Binding a MoaD/ThiS family protein with a nanobody

The site on this target, a MoaD/ThiS family protein from the TACK group of archaea, posed a problem of mixed chemistry. Nonpolar side chains on its strands lay between a polar, charged helix and a tail ending in glycines, which offer a partner little besides backbone. A binder had to meet all three kinds of surface at once.

The target sequence was: MPKVNVNYFANLRELMGVREEKYKVKEGTTLADLLLTHIPNKHPKVSERWKIQVFEIEGGEIKYERDGTPSLKYLVLINGISYTSIREGKKRPGLRYKLKDGDDISILPPVGGG

The starting nanobody was: EVQLVESGGGLVQPGGSLRLSCAASGFTSGLSLDYWVRQAPGKGLEWVSEISQDGSTIKYPDSVKGRFTISRDNAKNTLYLQMNSLRPEDTAVYYCAKIVITSGGRIFEYRGQGTLVTVSS

This is the structural model for those sequences.
């Protein structure tokens, strides 16, 4: 089972109460699964605030892209590389990136404005 | 030669106000997030405010919301924290901090040496 490390930055450290934590997940678990399910399930007291802070919200619900993955407000790096830039062969899996043993996931508030 | 230098701390009575400043130097252009954290005696670090580089995103925890205001002056490379209605529980060393994300996706986090705020009657 892959073991991954999740790092929280800035206001997320206050929300989550820790700077980092480890997750042990099933083979085939995606980055989307980690963000939507594993993280909020480990922190039930703040799960709604997590949802509102990390995801784009439309009509009180998480906004989903046409490919069925959630739209993020926050930046996410996998081993120092934006999840949007990672390639598996000629494809970019985005949030469907399958977590690997030893992955280091960093979750940061928006920077540079927008 | 990257530096963050806090100032403006001191002793203040409950209900009083202080304005903290954080002068930044040695930073190159890029995406950044600026924020304030504090550490009360014998406690861990607590986030108290954050602001995006262009000022468009500002956040506060409930413990300070409505009393503290973060701002920045990009021409002076200076970050501010206006603290009003101060309470004894706001007593802490206050640090400014900056996250910088390079074009390659590397994350650098910098923190100043802190300025002490004491709220006591």

All structures here were predicted, and the verdicts on binding came from computed assessments of their interfaces, not from measurement. Residues are numbered sequentially along each chain, not by an antibody scheme. Each round made substitutions in the best binder so far, called the parent.

Round 1 made D54H in CDR2, where the aspartate lay against target G113 and hydrogen-bonded to the backbone of target G114. The prediction was that D54H probably impaired binding. The variant could not be placed reliably on the target. A bulkier, mostly neutral ring may have been a poor substitute for a carboxylate beside the tail backbone.

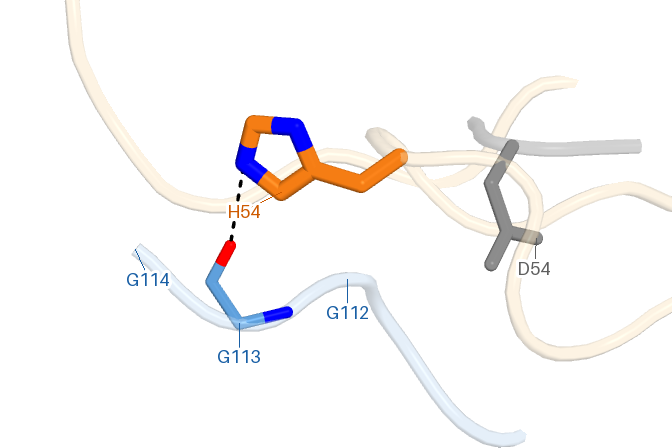
D54H is shown beside target G112, G113 and G114, with the old side chain gray, the new one orange and target residues blue. Only one of the repeated predictions is pictured each time, with dashes for its possible hydrogen bonds; only those that persist from model to model count as bonds in the text.

Round 2 tried Q53M at the neighbouring binder position, whose glutamine only grazed target G112. This gave what was likely a poorer binder than the parent in the modelling. No dependable binding geometry emerged, and so faint an original contact did little to explain the loss.

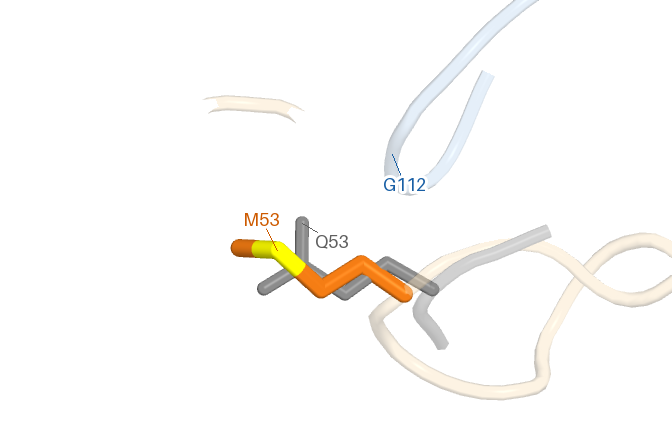
Q53M in the binder is shown beside target G112.

Round 3 introduced E109P in CDR3, replacing a glutamate that formed a salt bridge with R13 on the target helix. The binder bearing E109P was predicted to underperform the parent by a wide margin. Its contacts were uncertain, but proline removes the charge and restricts the backbone, and either effect could have been responsible.

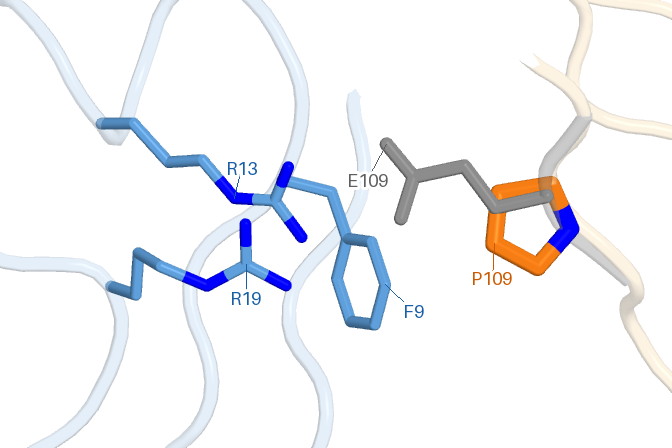
E109P is overlaid on the parent's pose, with target F9, R13 and R19.

Round 4 made L31R in CDR1, where the leucine rested against V111 in the target tail. L31R was a predicted loss for binding. The model did not settle on a bound arrangement, and a long, charged side chain was plausibly a poor partner for a nonpolar valine.

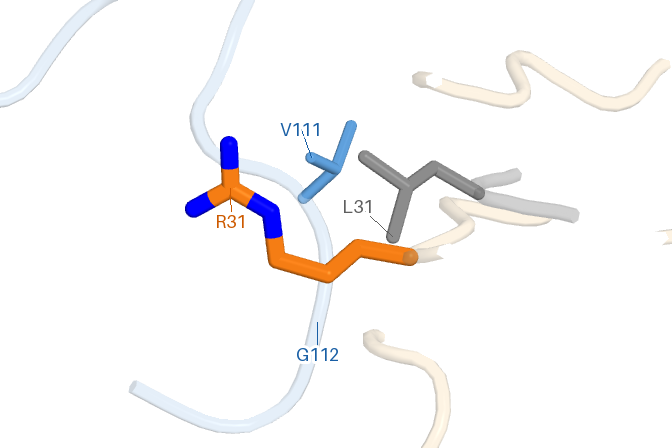
L31R is shown with target V111 and G112.

Round 5 tested L31I at the same contact with target V111. By the computed comparison, L31I probably impaired binding, and again the binder had no clear placement. Isoleucine is as nonpolar as leucine but branches nearer the backbone, so the two substitutions together suggested that the shape of leucine mattered here.

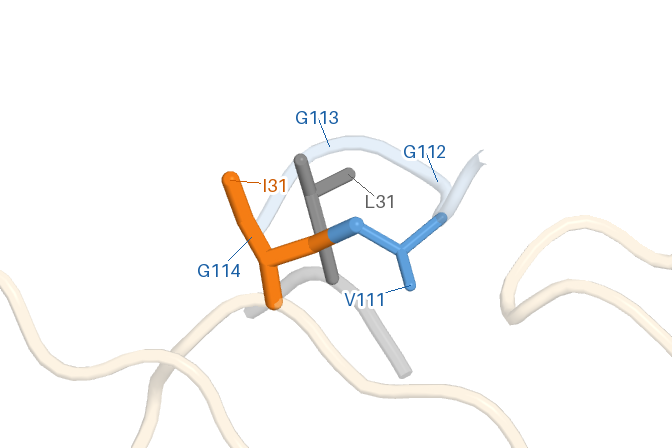
L31I is shown with target V111 through G114.

Round 6 made S52K in CDR2, where the small serine brushed target P110. The predicted result was likely a far poorer binder than the parent. No new contacts could be trusted, though one reasonable inference was that lysine had too little room so close to the tail.

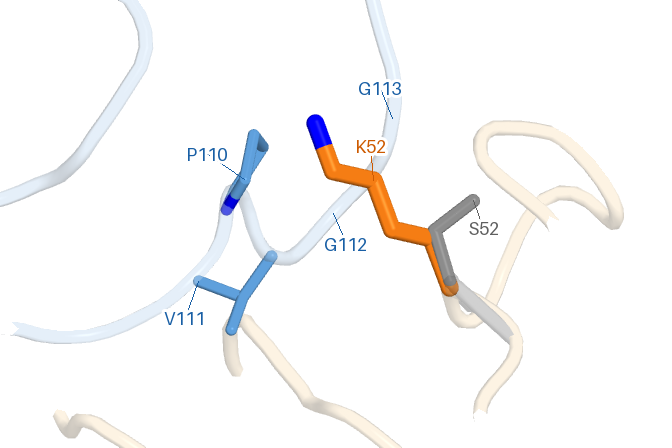
S52K is overlaid on the parent's pose, with target P110 through G113.

Round 7 combined L31I+E109D, changing the leucine against target V111 and the glutamate paired with target R13. This binder fell far below the parent in the predictions and had no reliable position on the target. Aspartate kept the charge but may have been too short for the salt bridge. L31I alone had cost less, which suggested added harm from E109D, although that substitution was not tested by itself.

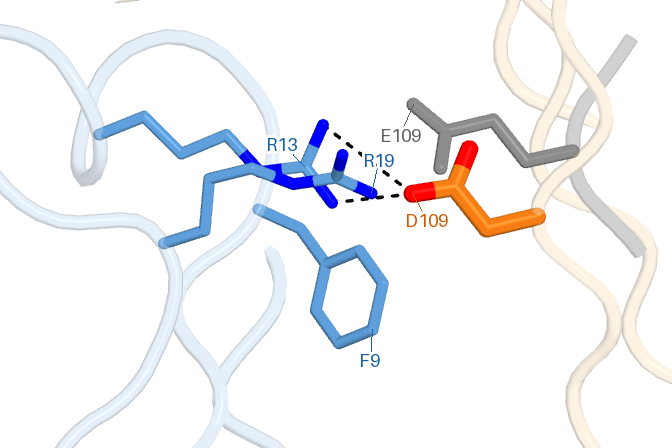
E109D is shown with target F9, R13 and R19.

Round 8 applied S32Y+T57Y to the starting design, which was still the parent. Binder S32 in CDR1 lightly touched target V111 and G112, while T57 in CDR2 had no consistent partner. The pair was a predicted gain for binding and was carried forward.

Binder Y32 remained marginal, but Y57 hydrogen-bonded to target Y74 and lay against target P109 and P110. Elsewhere, binder W47 gained a backbone hydrogen bond to target E14, and target N11 gained a hydrogen bond from binder E50 and a contact with binder K59. Tyrosine offers a flat face to proline rings and a hydroxyl to polar groups, making Y57 the likelier contributor, but this round could not separate the substitutions.

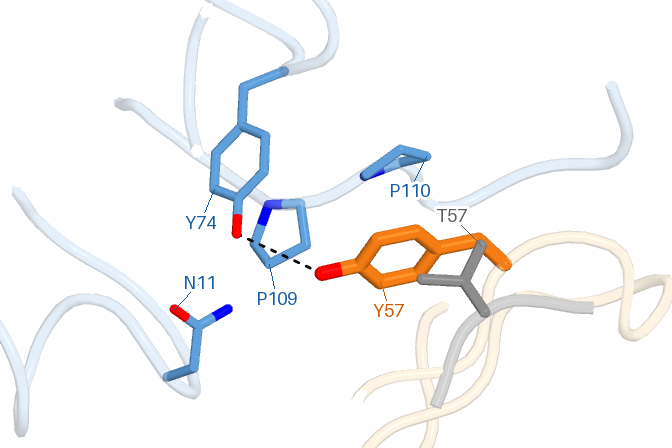
T57Y is shown with target N11, Y74, P109 and P110.

Round 9 made L33V in CDR1, where the leucine touched both P109 and V111 of the target. In the model, L33V probably weakened binding. Valine kept only the V111 contact, apparently lacking the reach to span both. Binder D54 gained contact with target G112 and a hydrogen bond to the G113 backbone, while binder Q53 lost touch with target G112 and binder K59 with target N11.

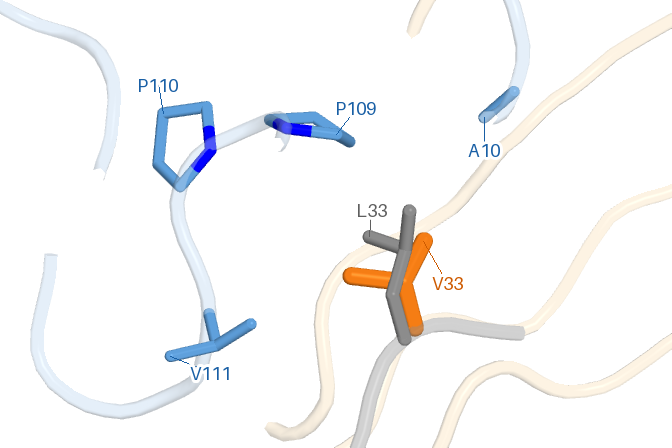
L33V is shown with target A10, P109, P110 and V111.

Round 10 tried S52F, replacing a serine that now skimmed target P110, V111 and G112. The variant was likely a much poorer binder than the parent, according to the prediction, and its bound geometry was unresolved. Lysine and phenylalanine differ chemically but are both much larger than serine, so crowding was the simplest shared explanation.

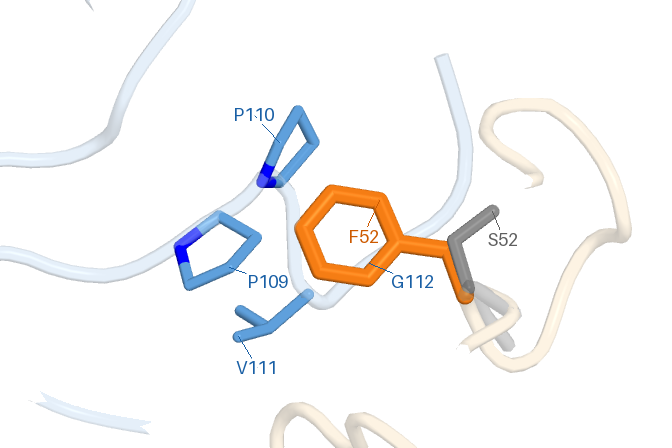
S52F is overlaid on the parent's pose, with target P109 through G112.

Round 11 made Y35I in CDR1. This tyrosine had rested on target A10 in the starting design, but in the parent it only grazed target R13. The binder bearing Y35I outperformed the parent in the predictions and took its place. Isoleucine sat against target A10, suggesting that a compact nonpolar side chain fitted the alanine methyl group better than a long phenol did.

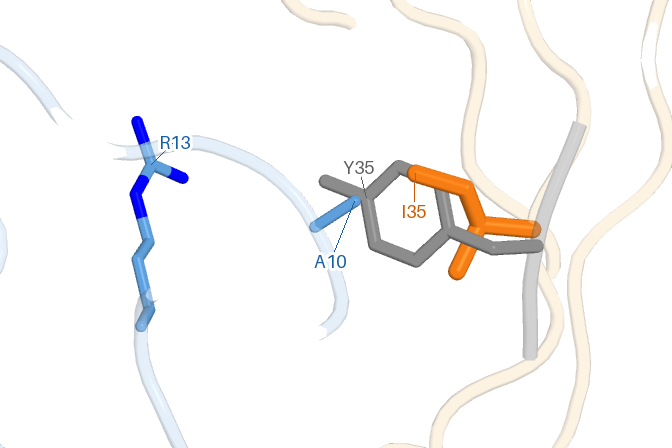
Y35I is shown with target A10 and R13.

Round 12 introduced I99W in CDR3, where the isoleucine lay against F9 on a target strand. I99W was a large predicted loss for binding, with no trustworthy arrangement of the complex. Aromatic rings can pair well, but the space beside the phenylalanine was probably too small for an indole.

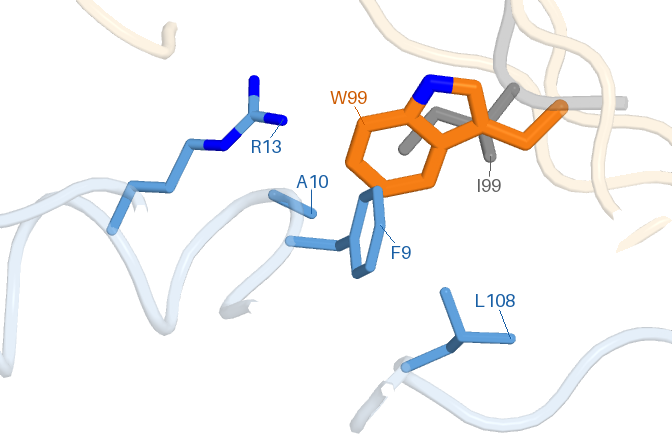
I99W is shown with target F9, A10, R13 and L108.

Round 13 made Q53L. In this parent, binder Q53 shared a backbone-to-backbone hydrogen bond with target V111 and also hydrogen-bonded to the backbone of target G114. The modelling indicated that Q53L probably impaired binding severely.

Leucine made no lasting contact. Binder L31 lost target V111, binder Y57 lost its hydrogen bond to target Y74, and binder K59 lost the target's own Q53. Meanwhile binder Y32 gained contacts with target L75 and L108 and a hydrogen bond to the target P109 backbone. Since methionine had also fared poorly, the polar glutamine may have helped hold the tail in position.

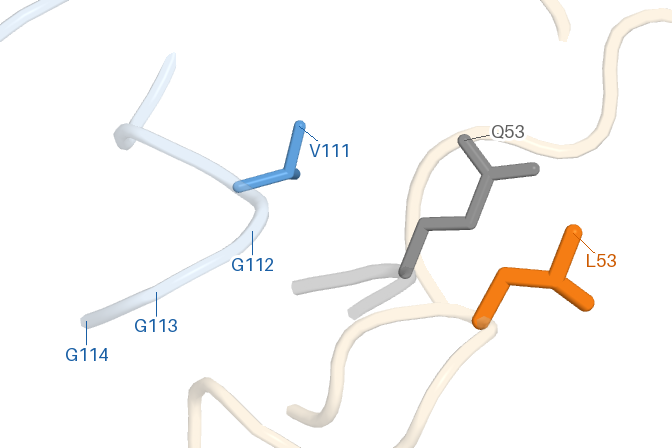
Q53L in the binder is shown with target V111 through G114.

Round 14 tested I107A in CDR3, where the isoleucine touched F9, L77 and L108 on the target strands. The computed outcome was likely a far poorer binder than the parent. Its placement was uncertain, but a lone methyl group presumably left much of this nonpolar patch uncovered.

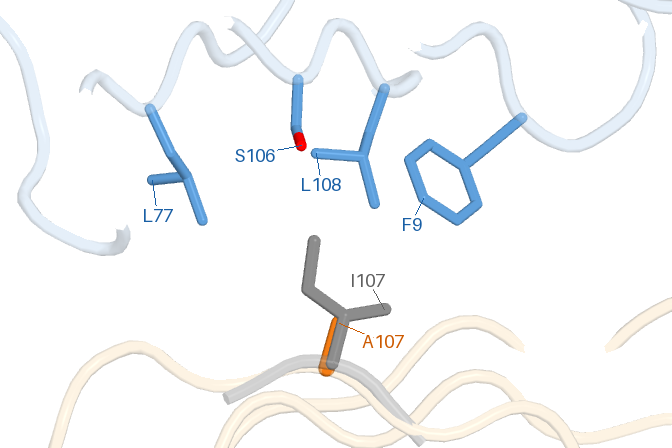
I107A is overlaid on the parent's pose, with target F9, L77, S106 and L108.

Round 15 combined I35M+I107Y, replacing the isoleucines on target A10 and on the strand patch. The binder bearing both was predicted to underperform the parent greatly, and no convincing complex formed in the model. Either longer side chain might have disturbed a close fit, so the loss could not be assigned to one of them.

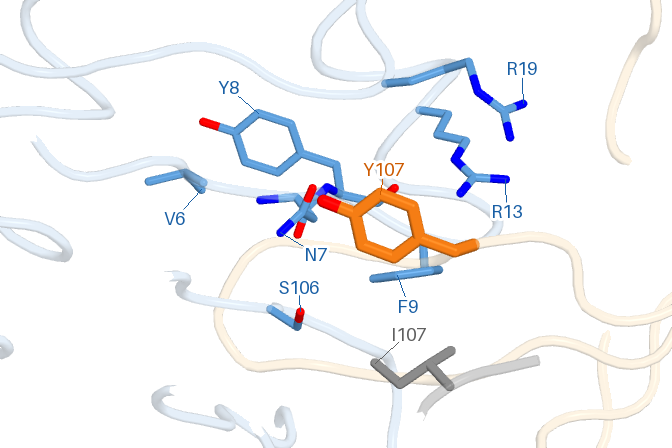
I107Y is shown with target residues including F9, R13, R19 and S106.

Round 16 made Y32S, restoring the starting serine where tyrosine only brushed target V111. Y32S was binding-neutral in the prediction, and the parent kept Y32. Serine lightly touched target V111 and G112. Binder W47 gained contact with target E14 and binder D54 with target G113, while binder E50 lost target P109. That Y32 was dispensable here pointed to T57Y as the useful substitution in round 8.

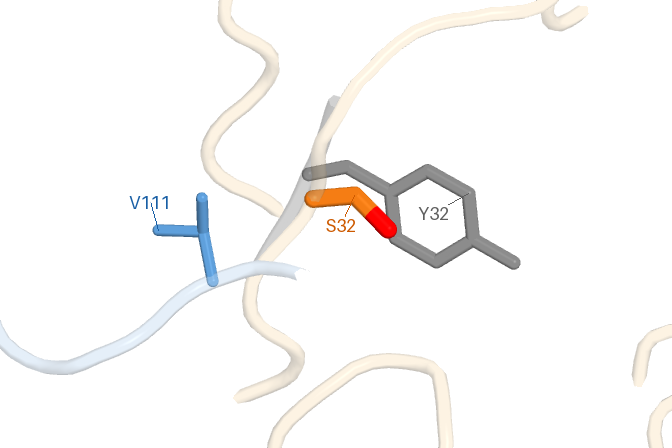
Y32S is shown beside target V111.

Round 17 made K59F in CDR2, where the lysine lay against target N11 and Q53. By the prediction, K59F probably improved binding greatly, and it was kept. Phenylalanine retained only the N11 contact. In the binder framework, W47 gained contact with target A10 and E14, and E46 came against target E14 despite their like charges. Binder I35, E50 and I107 lost their contacts with target A10, P109 and L108, respectively. The rigid ring may have seated the framework better against the helix, but the contacts did not clearly explain so large a gain.

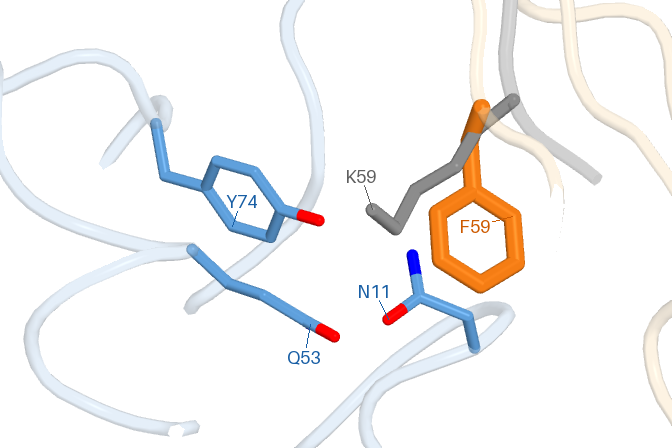
K59F is shown with target N11, Q53 and Y74.

The best design overall carried S32Y+Y35I+T57Y+K59F. It had a confidently modelled interface and was predicted to bind far better than the starting nanobody.

Its sequence was: EVQLVESGGGLVQPGGSLRLSCAASGFTSGLYLDIWVRQAPGKGLEWVSEISQDGSYIFYPDSVKGRFTISRDNAKNTLYLQMNSLRPEDTAVYYCAKIVITSGGRIFEYRGQGTLVTVSS

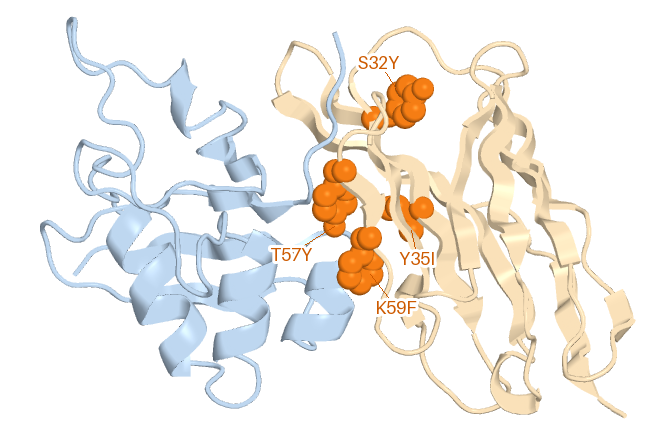
The whole final complex is shown with the target pale blue, the binder pale orange and the side chains that differ from the start as orange spheres.

On the target strands, the predictions favored medium-sized aliphatic side chains from CDR3. Binder I99 and I107 covered target F9, I107 also reached target L77, and binder I101 touched target L108 and V111. Beside them, glutamate was preferred at binder position 109, where it ended in salt bridges with target R13 and R19.

Along the tail, the predictions favored leucines at binder positions 31 and 33 around target V111, a small residue at 52, and polar glutamine and aspartate at 53 and 54, although D54 had no steady contact in the final model. Toward the helix, where binder W47 and E50 held target N11, they favored phenylalanine at 59, isoleucine over tyrosine at 35, and a tyrosine at 57 that hydrogen-bonded to target N11 and Y74 while covering the two prolines. Binder position 32 accepted serine or tyrosine.

The changes to avoid in the binder, on this computed evidence, were added bulk at 52 or 99, shorter side chains at 33 or 107, nonpolar replacements at 53, and exchanging L31, D54 or E109, since even a substitution as mild as leucine to isoleucine carried a predicted cost.